Side-chain replacements in a minibinder against a Knr4/Smi1-like protein

A tryptophan on a beta strand marked the binding site of this Knr4/Smi1-like domain-containing protein from Planctomycetaceae. Other aromatic residues lay around it, and a glutamate-rich helix ran along the rest of the site. None of the binders described here was made or assayed, so all structures and binding effects are predictions.

Target sequence: MDYVEALLELAPPTDVPATSLTPLDFVEVEIKLQTTIPKDYQRILEAYRSGAFDKYLWLFSPFSKNQNVNLFEHLAIENELLEESFETELCDIVLWPAPEGLIPWAGTVNGDRIYWRTINHKTQVLVRETRSLNFQIFPLSISEFLVNALIEKIDVNCFPCDLPEDPFFQYESYD

Starting binder sequence: ERRRRRRSDDSEEIRLELFIFRLTLLIRRFFQYKIILERYEAFQRNNRDGDREVRERFEARIERIREKLREIARELIELI

The 80-residue binder laid helix 1 across the site, from the target's W58 to its L81 and T88, while helix 2 faced the target's E80, E84 and E87. Each design was built from, and compared with, the best one so far, called the template.

1. R29->N in helix 1 and R61->M in helix 2 were together predicted to be neutral, and the starting binder remained the template. R29 had rested against the target's I77, which asparagine only grazed, and methionine gave up R61's salt bridges to the target's E84 and E87. New contacts elsewhere, including a salt bridge from binder R28 to target E78, may have offset the losses.

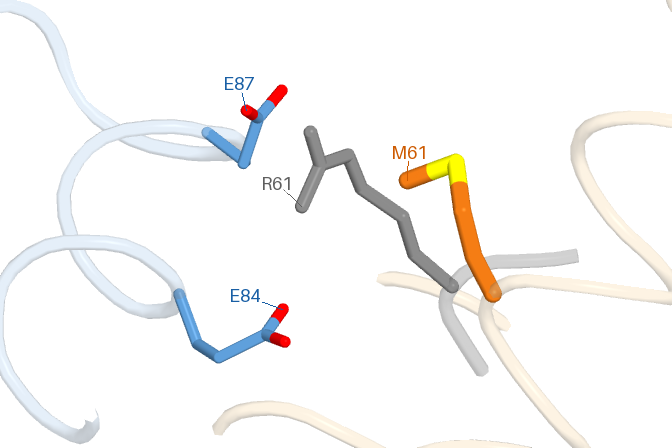
R61->M beside target E84 and E87, with the old side chain in gray, the new one in orange and target residues in blue. Only one of the repeated predictions is pictured each time, with dashes for its possible hydrogen bonds; a bond that most other predictions lack is treated as absent in the text.

2. With L18->V in helix 1 and K68->R in helix 2, predicted binding was far weaker, and both were discarded. L18 had lain against the target's W58, and K68 had formed a salt bridge with its E80. The variant could not be placed reliably on the target. Since arginine preserves the positive charge, the likelier cause was valine, which has less reach than leucine and suits a helix less well.

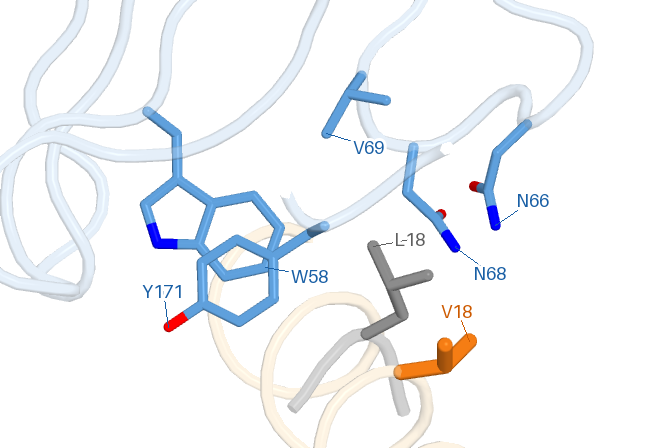
L18->V, laid onto the earlier pose, among target W58, N66, N68, V69 and Y171.

3. The helix 1 pair E17->M and R28->A was predicted to be beneficial, and this design became the template. Methionine kept the glutamate's contact with target W58 and also leaned on target K55. Alanine lost a hydrogen bond to the backbone of target N110 but removed a positive charge from beside target R131. The pose shifted, bringing binder F21 against target G107 and T108. Better nonpolar packing, relief of repulsion or both could explain the gain.

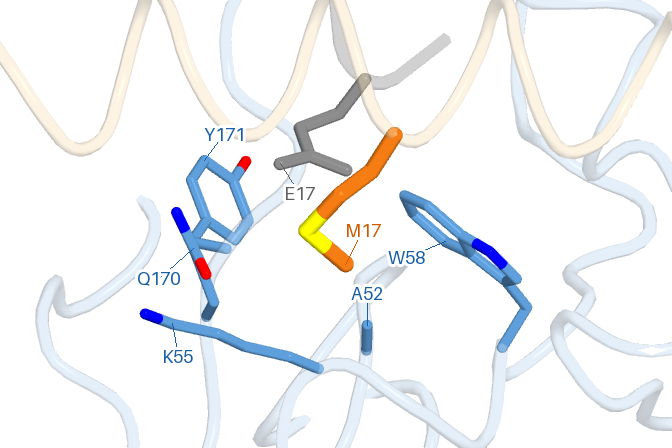
E17->M with target A52, K55, W58, Q170 and Y171.

4. Y33->K, in helix 1, was computed to be highly unfavorable and was dropped. The tyrosine had covered the target's L81 and E84 and donated a hydrogen bond to the L81 backbone. No dependable binding pose emerged with lysine. Although a positive charge might seem suited to this acidic helix, it apparently could not stand in for the broad ring and its hydroxyl.

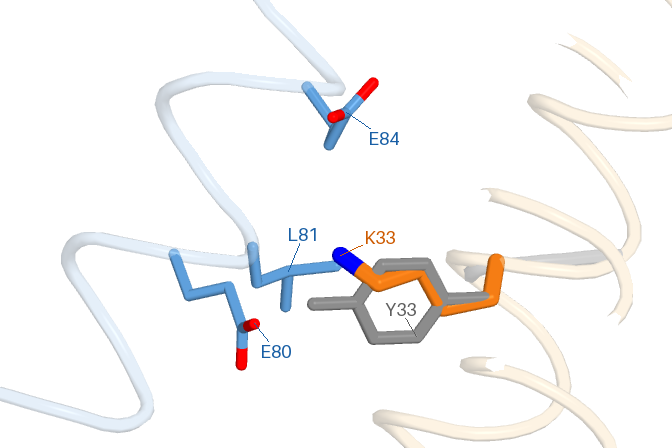
Y33->K, superimposed on the earlier pose, near target E80, L81 and E84.

5. Predicted affinity was about the same after E1->H, at the tip of the binder's N-terminal loop, so the template stood. Neither side chain made a lasting contact with the target, which probably left the charge here with little to influence.

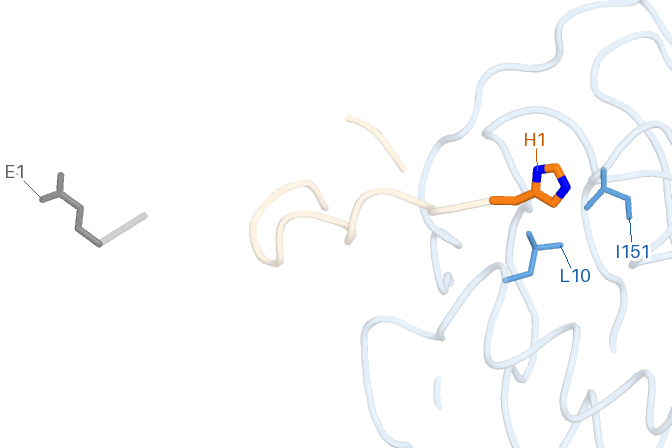
E1->H with target L10 and I151, the old binder laid onto the new pose.

6. L25->S, midway along helix 1, gave higher predicted affinity and was carried forward. Leucine had pressed against the target's R113, whereas serine formed a hydrogen bond with it. Next door, binder T24 traded its contact with target N110 for packing against V109 and a hydrogen bond to that residue's backbone. A small hydroxyl side chain plausibly suited the arginine better and allowed the helix to settle against the nearby loop.

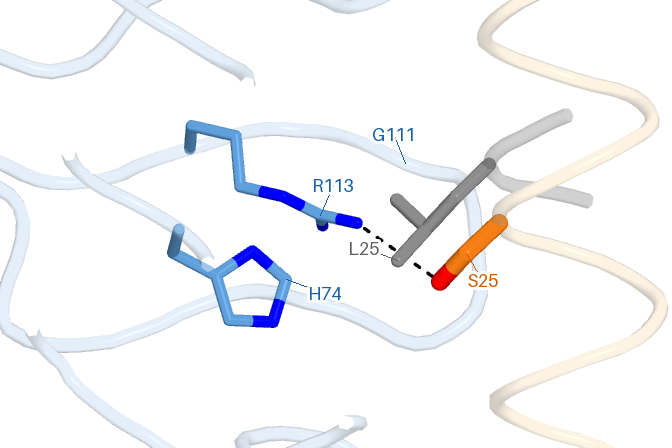
L25->S next to target H74, G111 and R113.

7. Combining R22->Q in helix 1 with R64->V in helix 2 was predicted to be neutral, and neither was kept. Glutamine preserved the contact with target N68 and added a hydrogen bond to it. Valine lost the salt bridge to target E84, and binder R61 also let go of target E87. Either these changes cancelled or none mattered much.

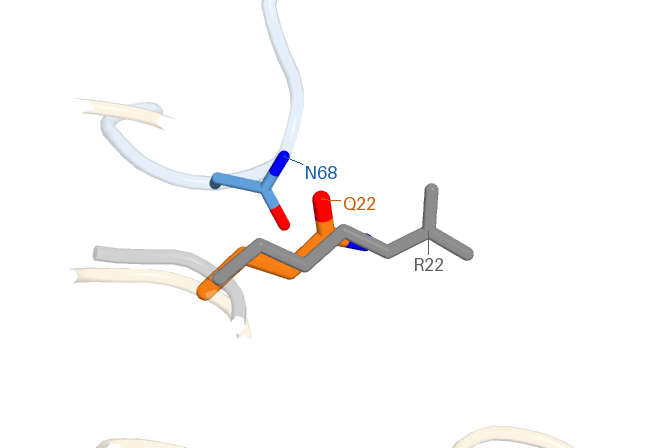
R22->Q facing target N68.

8. Predicted binding was stronger with R6->M in the N-terminal loop and Y40->H in helix 1, and both entered the template. Position 6 had no stable contact before or after. Y40 had hydrogen-bonded to target E84 and touched E87 and T88, while the smaller histidine retained only T88. Elsewhere, binder E13 reached target F169, and binder Q32 gained a hydrogen bond to target R128. The local contacts did not explain the gain, and neither replacement was tried alone.

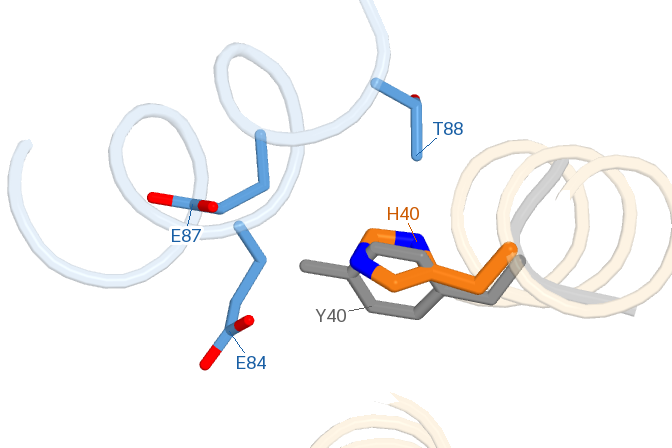
Y40->H alongside target E84, E87 and T88.

9. I14->V and R22->E, both in helix 1, left predicted affinity essentially unchanged, and the template was retained. Valine withdrew from the target's F169 and Y171 and merely brushed Q170. Glutamate stayed against target N68 and hydrogen-bonded to it. An uncharged amide can partner side chains of either charge, which may be why the reversal was tolerated.

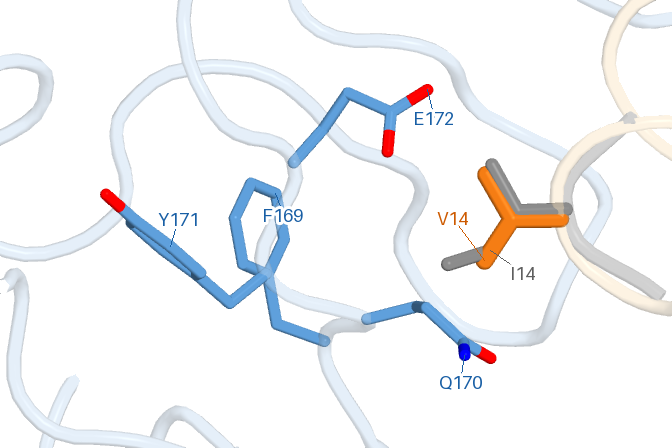
I14->V by target F169, Q170, Y171 and E172.

10. On its own, R64->H in helix 2 was computed to be neutral and was not adopted. The salt bridge to target E84 gave way to glancing contact with E80 and E84, while binder F31 met target R131. As in design 7, this salt bridge appeared dispensable, perhaps because water competes well for charges at a protein's surface.

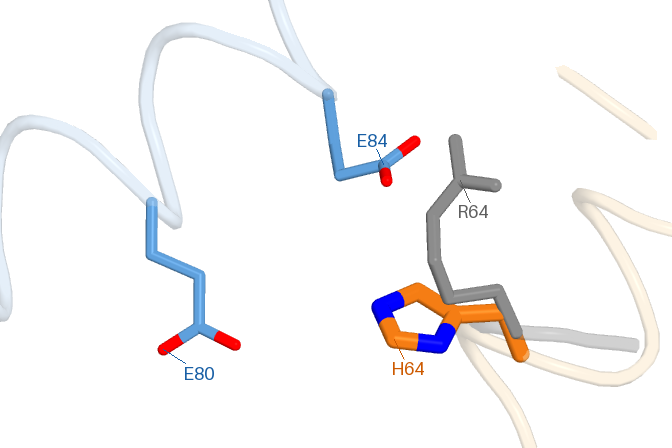
R64->H opposite target E80 and E84.

11. The loop replacement R5->A made no appreciable difference to predicted binding, and the template stayed as it was. Arginine had no consistent partner, and alanine only skimmed the target's T14, so little was lost or gained.

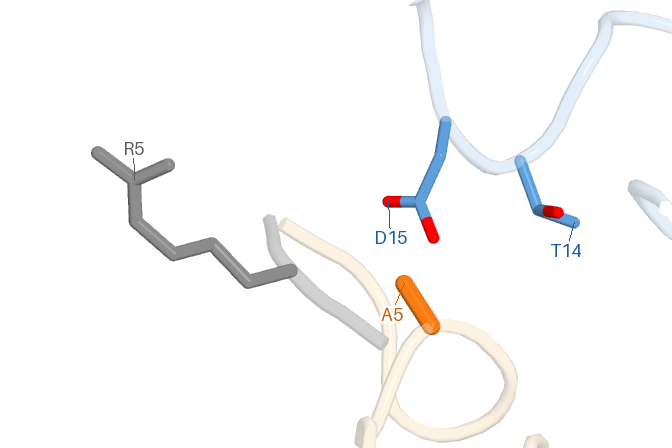
R5->A near target T14 and D15, with the old binder overlaid on the new pose.

12. A design with R29->K in helix 1 and F58->Y in helix 2 was predicted to be neutral and was set aside. Lysine lay against target I77 just as arginine had. Tyrosine kept the ring contact with target T88, extended it to E87 and hydrogen-bonded to that glutamate's side chain and backbone. Such bonds replace bonds to water, so their net value may have been small.

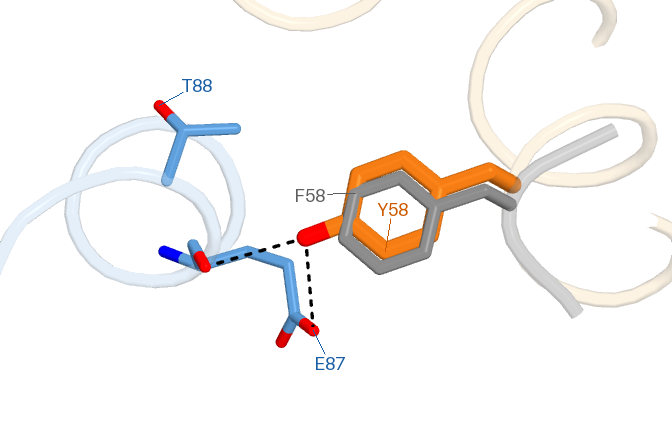
F58->Y with target E87 and T88.

13. After I20->V in helix 1 and K68->R in helix 2, predicted affinity held level, so the template did not change. Isoleucine and valine both made only marginal contact with target V109, and arginine maintained the salt bridge to target E80. Tolerance of K68->R here pointed to L18->V as the damaging replacement in design 2, although the template had changed in between.

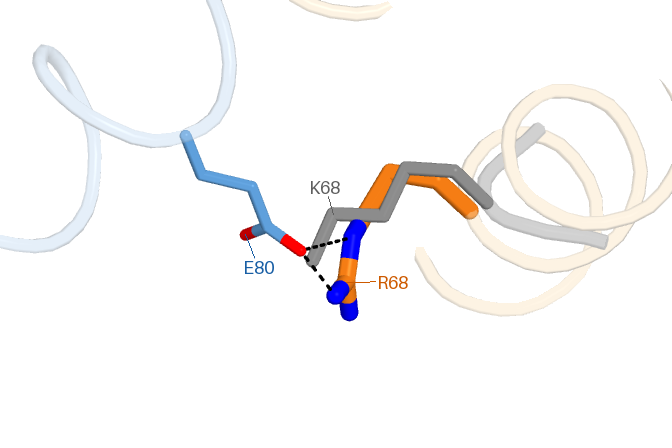
K68->R across from target E80.

14. R4->F in the loop and R22->K in helix 1 were computed to be neutral as a pair, and neither was carried forward. R4's faint contact with target E172 disappeared, and phenylalanine found no regular partner. Lysine took over the packing against target N68, suggesting again that position 22 accepted various long polar side chains.

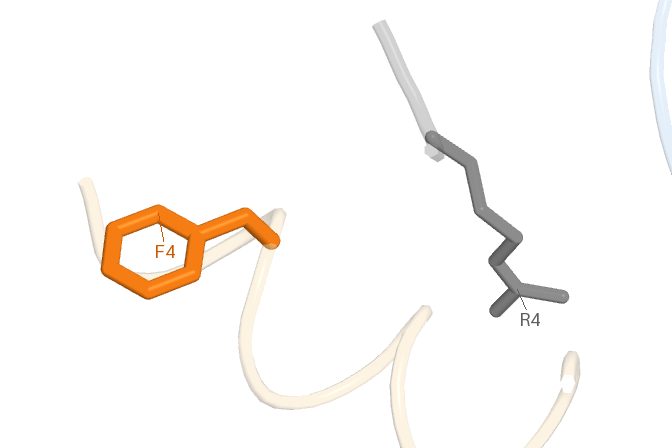
R4->F, with the old binder laid onto the new pose and no target residue close enough to draw.

15. Predicted binding was little changed by Q32->G in helix 1, and the template kept its glutamine. Q32 had nestled among the target's L81, T130 and L133 and hydrogen-bonded to R128, whereas glycine scarcely reached L133. Binder E13, I14 and M17 also lost touch with target F169. The contacts did not explain why these losses cost so little.

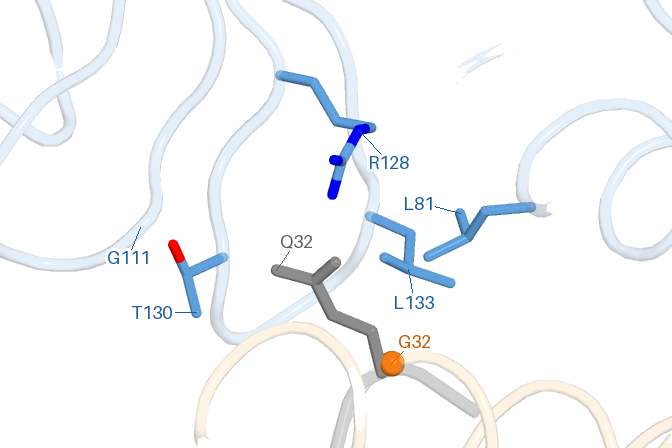
Q32->G amid target L81, G111, R128, T130 and L133.

16. Together, I36->W and H40->K in helix 1 were predicted to be deleterious, and the design was rejected. Tryptophan met the same target residues as isoleucine: L81, E84, S85 and L133. Lysine left target T88 for E84, bonding to its backbone. The pose shifted, and binder E13, I14 and M17 came away from target F169, though contacts formed with target Q170 and R131. The bulky indole may have displaced the helix, but lysine's share could not be separated out.

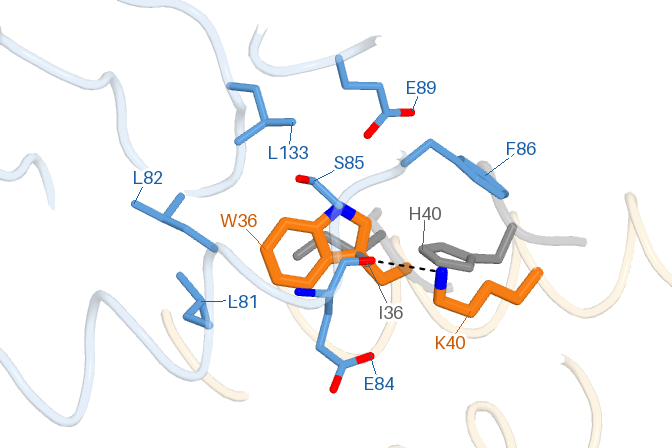
I36->W and H40->K with target residues including L81, E84, S85 and L133.

17. F58->N, in helix 2, was predicted to be neutral and left the template in place. Asparagine lost the ring's contact with target T88. Meanwhile, binder H40 and R61 formed hydrogen bonds to the backbones of target E84 and E83, respectively, which may have compensated.

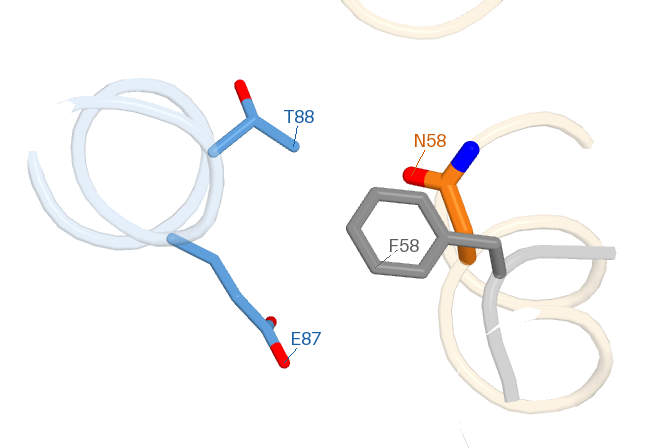
F58->N near target E87 and T88.

The best binder overall was design 8, which carried R6->M, E17->M, L25->S, R28->A and Y40->H. Its predicted binding was far stronger than that of the starting binder, and its interface was modelled with confidence.

Final binder sequence: ERRRRMRSDDSEEIRLMLFIFRLTSLIARFFQYKIILERHEAFQRNNRDGDREVRERFEARIERIREKLREIARELIELI

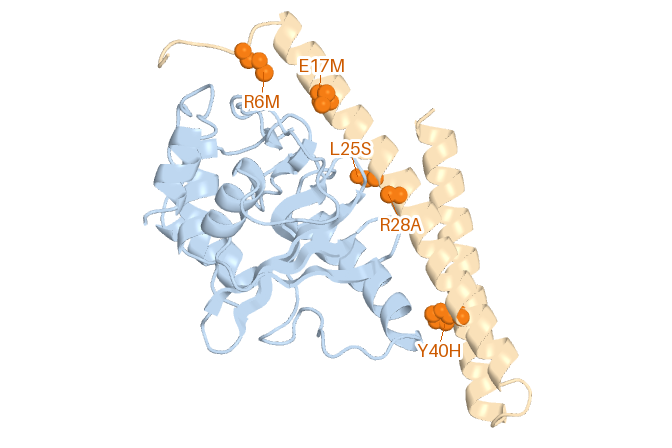
The whole final complex, with the target in pale blue, the binder in pale orange and the side chains that differ from the start as orange spheres.

For this target, the predictions favored an interface carried mainly by helix 1. At one end, the nonpolar M17, L18 and F21 gathered around the target's W58. Leucine appeared important at 18, while F21's role rested on its contacts alone, since it was never replaced. Farther along, an aromatic Y33 and a medium-sized aliphatic I36 covered the target's L81. Between these patches, the favored binder had small side chains: a serine at 25 to hydrogen-bond with target R113, and an uncharged alanine at 28 near target R131. Histidine at 40 lay against target T88. Of the adopted replacements, only L25->S showed its benefit in isolation.

Helix 2 offered positive charges at 61, 64 and 68 to the target's glutamates, though the salt bridges from 61 and 64 could be lost at little predicted cost. The binder's N-terminal loop and positions 14, 20, 22, 29, 32 and 58 also tolerated the replacements tried. The predictions argued most directly against lysine at 33 and, with less certainty because the changes came in pairs, against shortening L18 to valine or combining a bulky tryptophan at 36 with lysine at 40.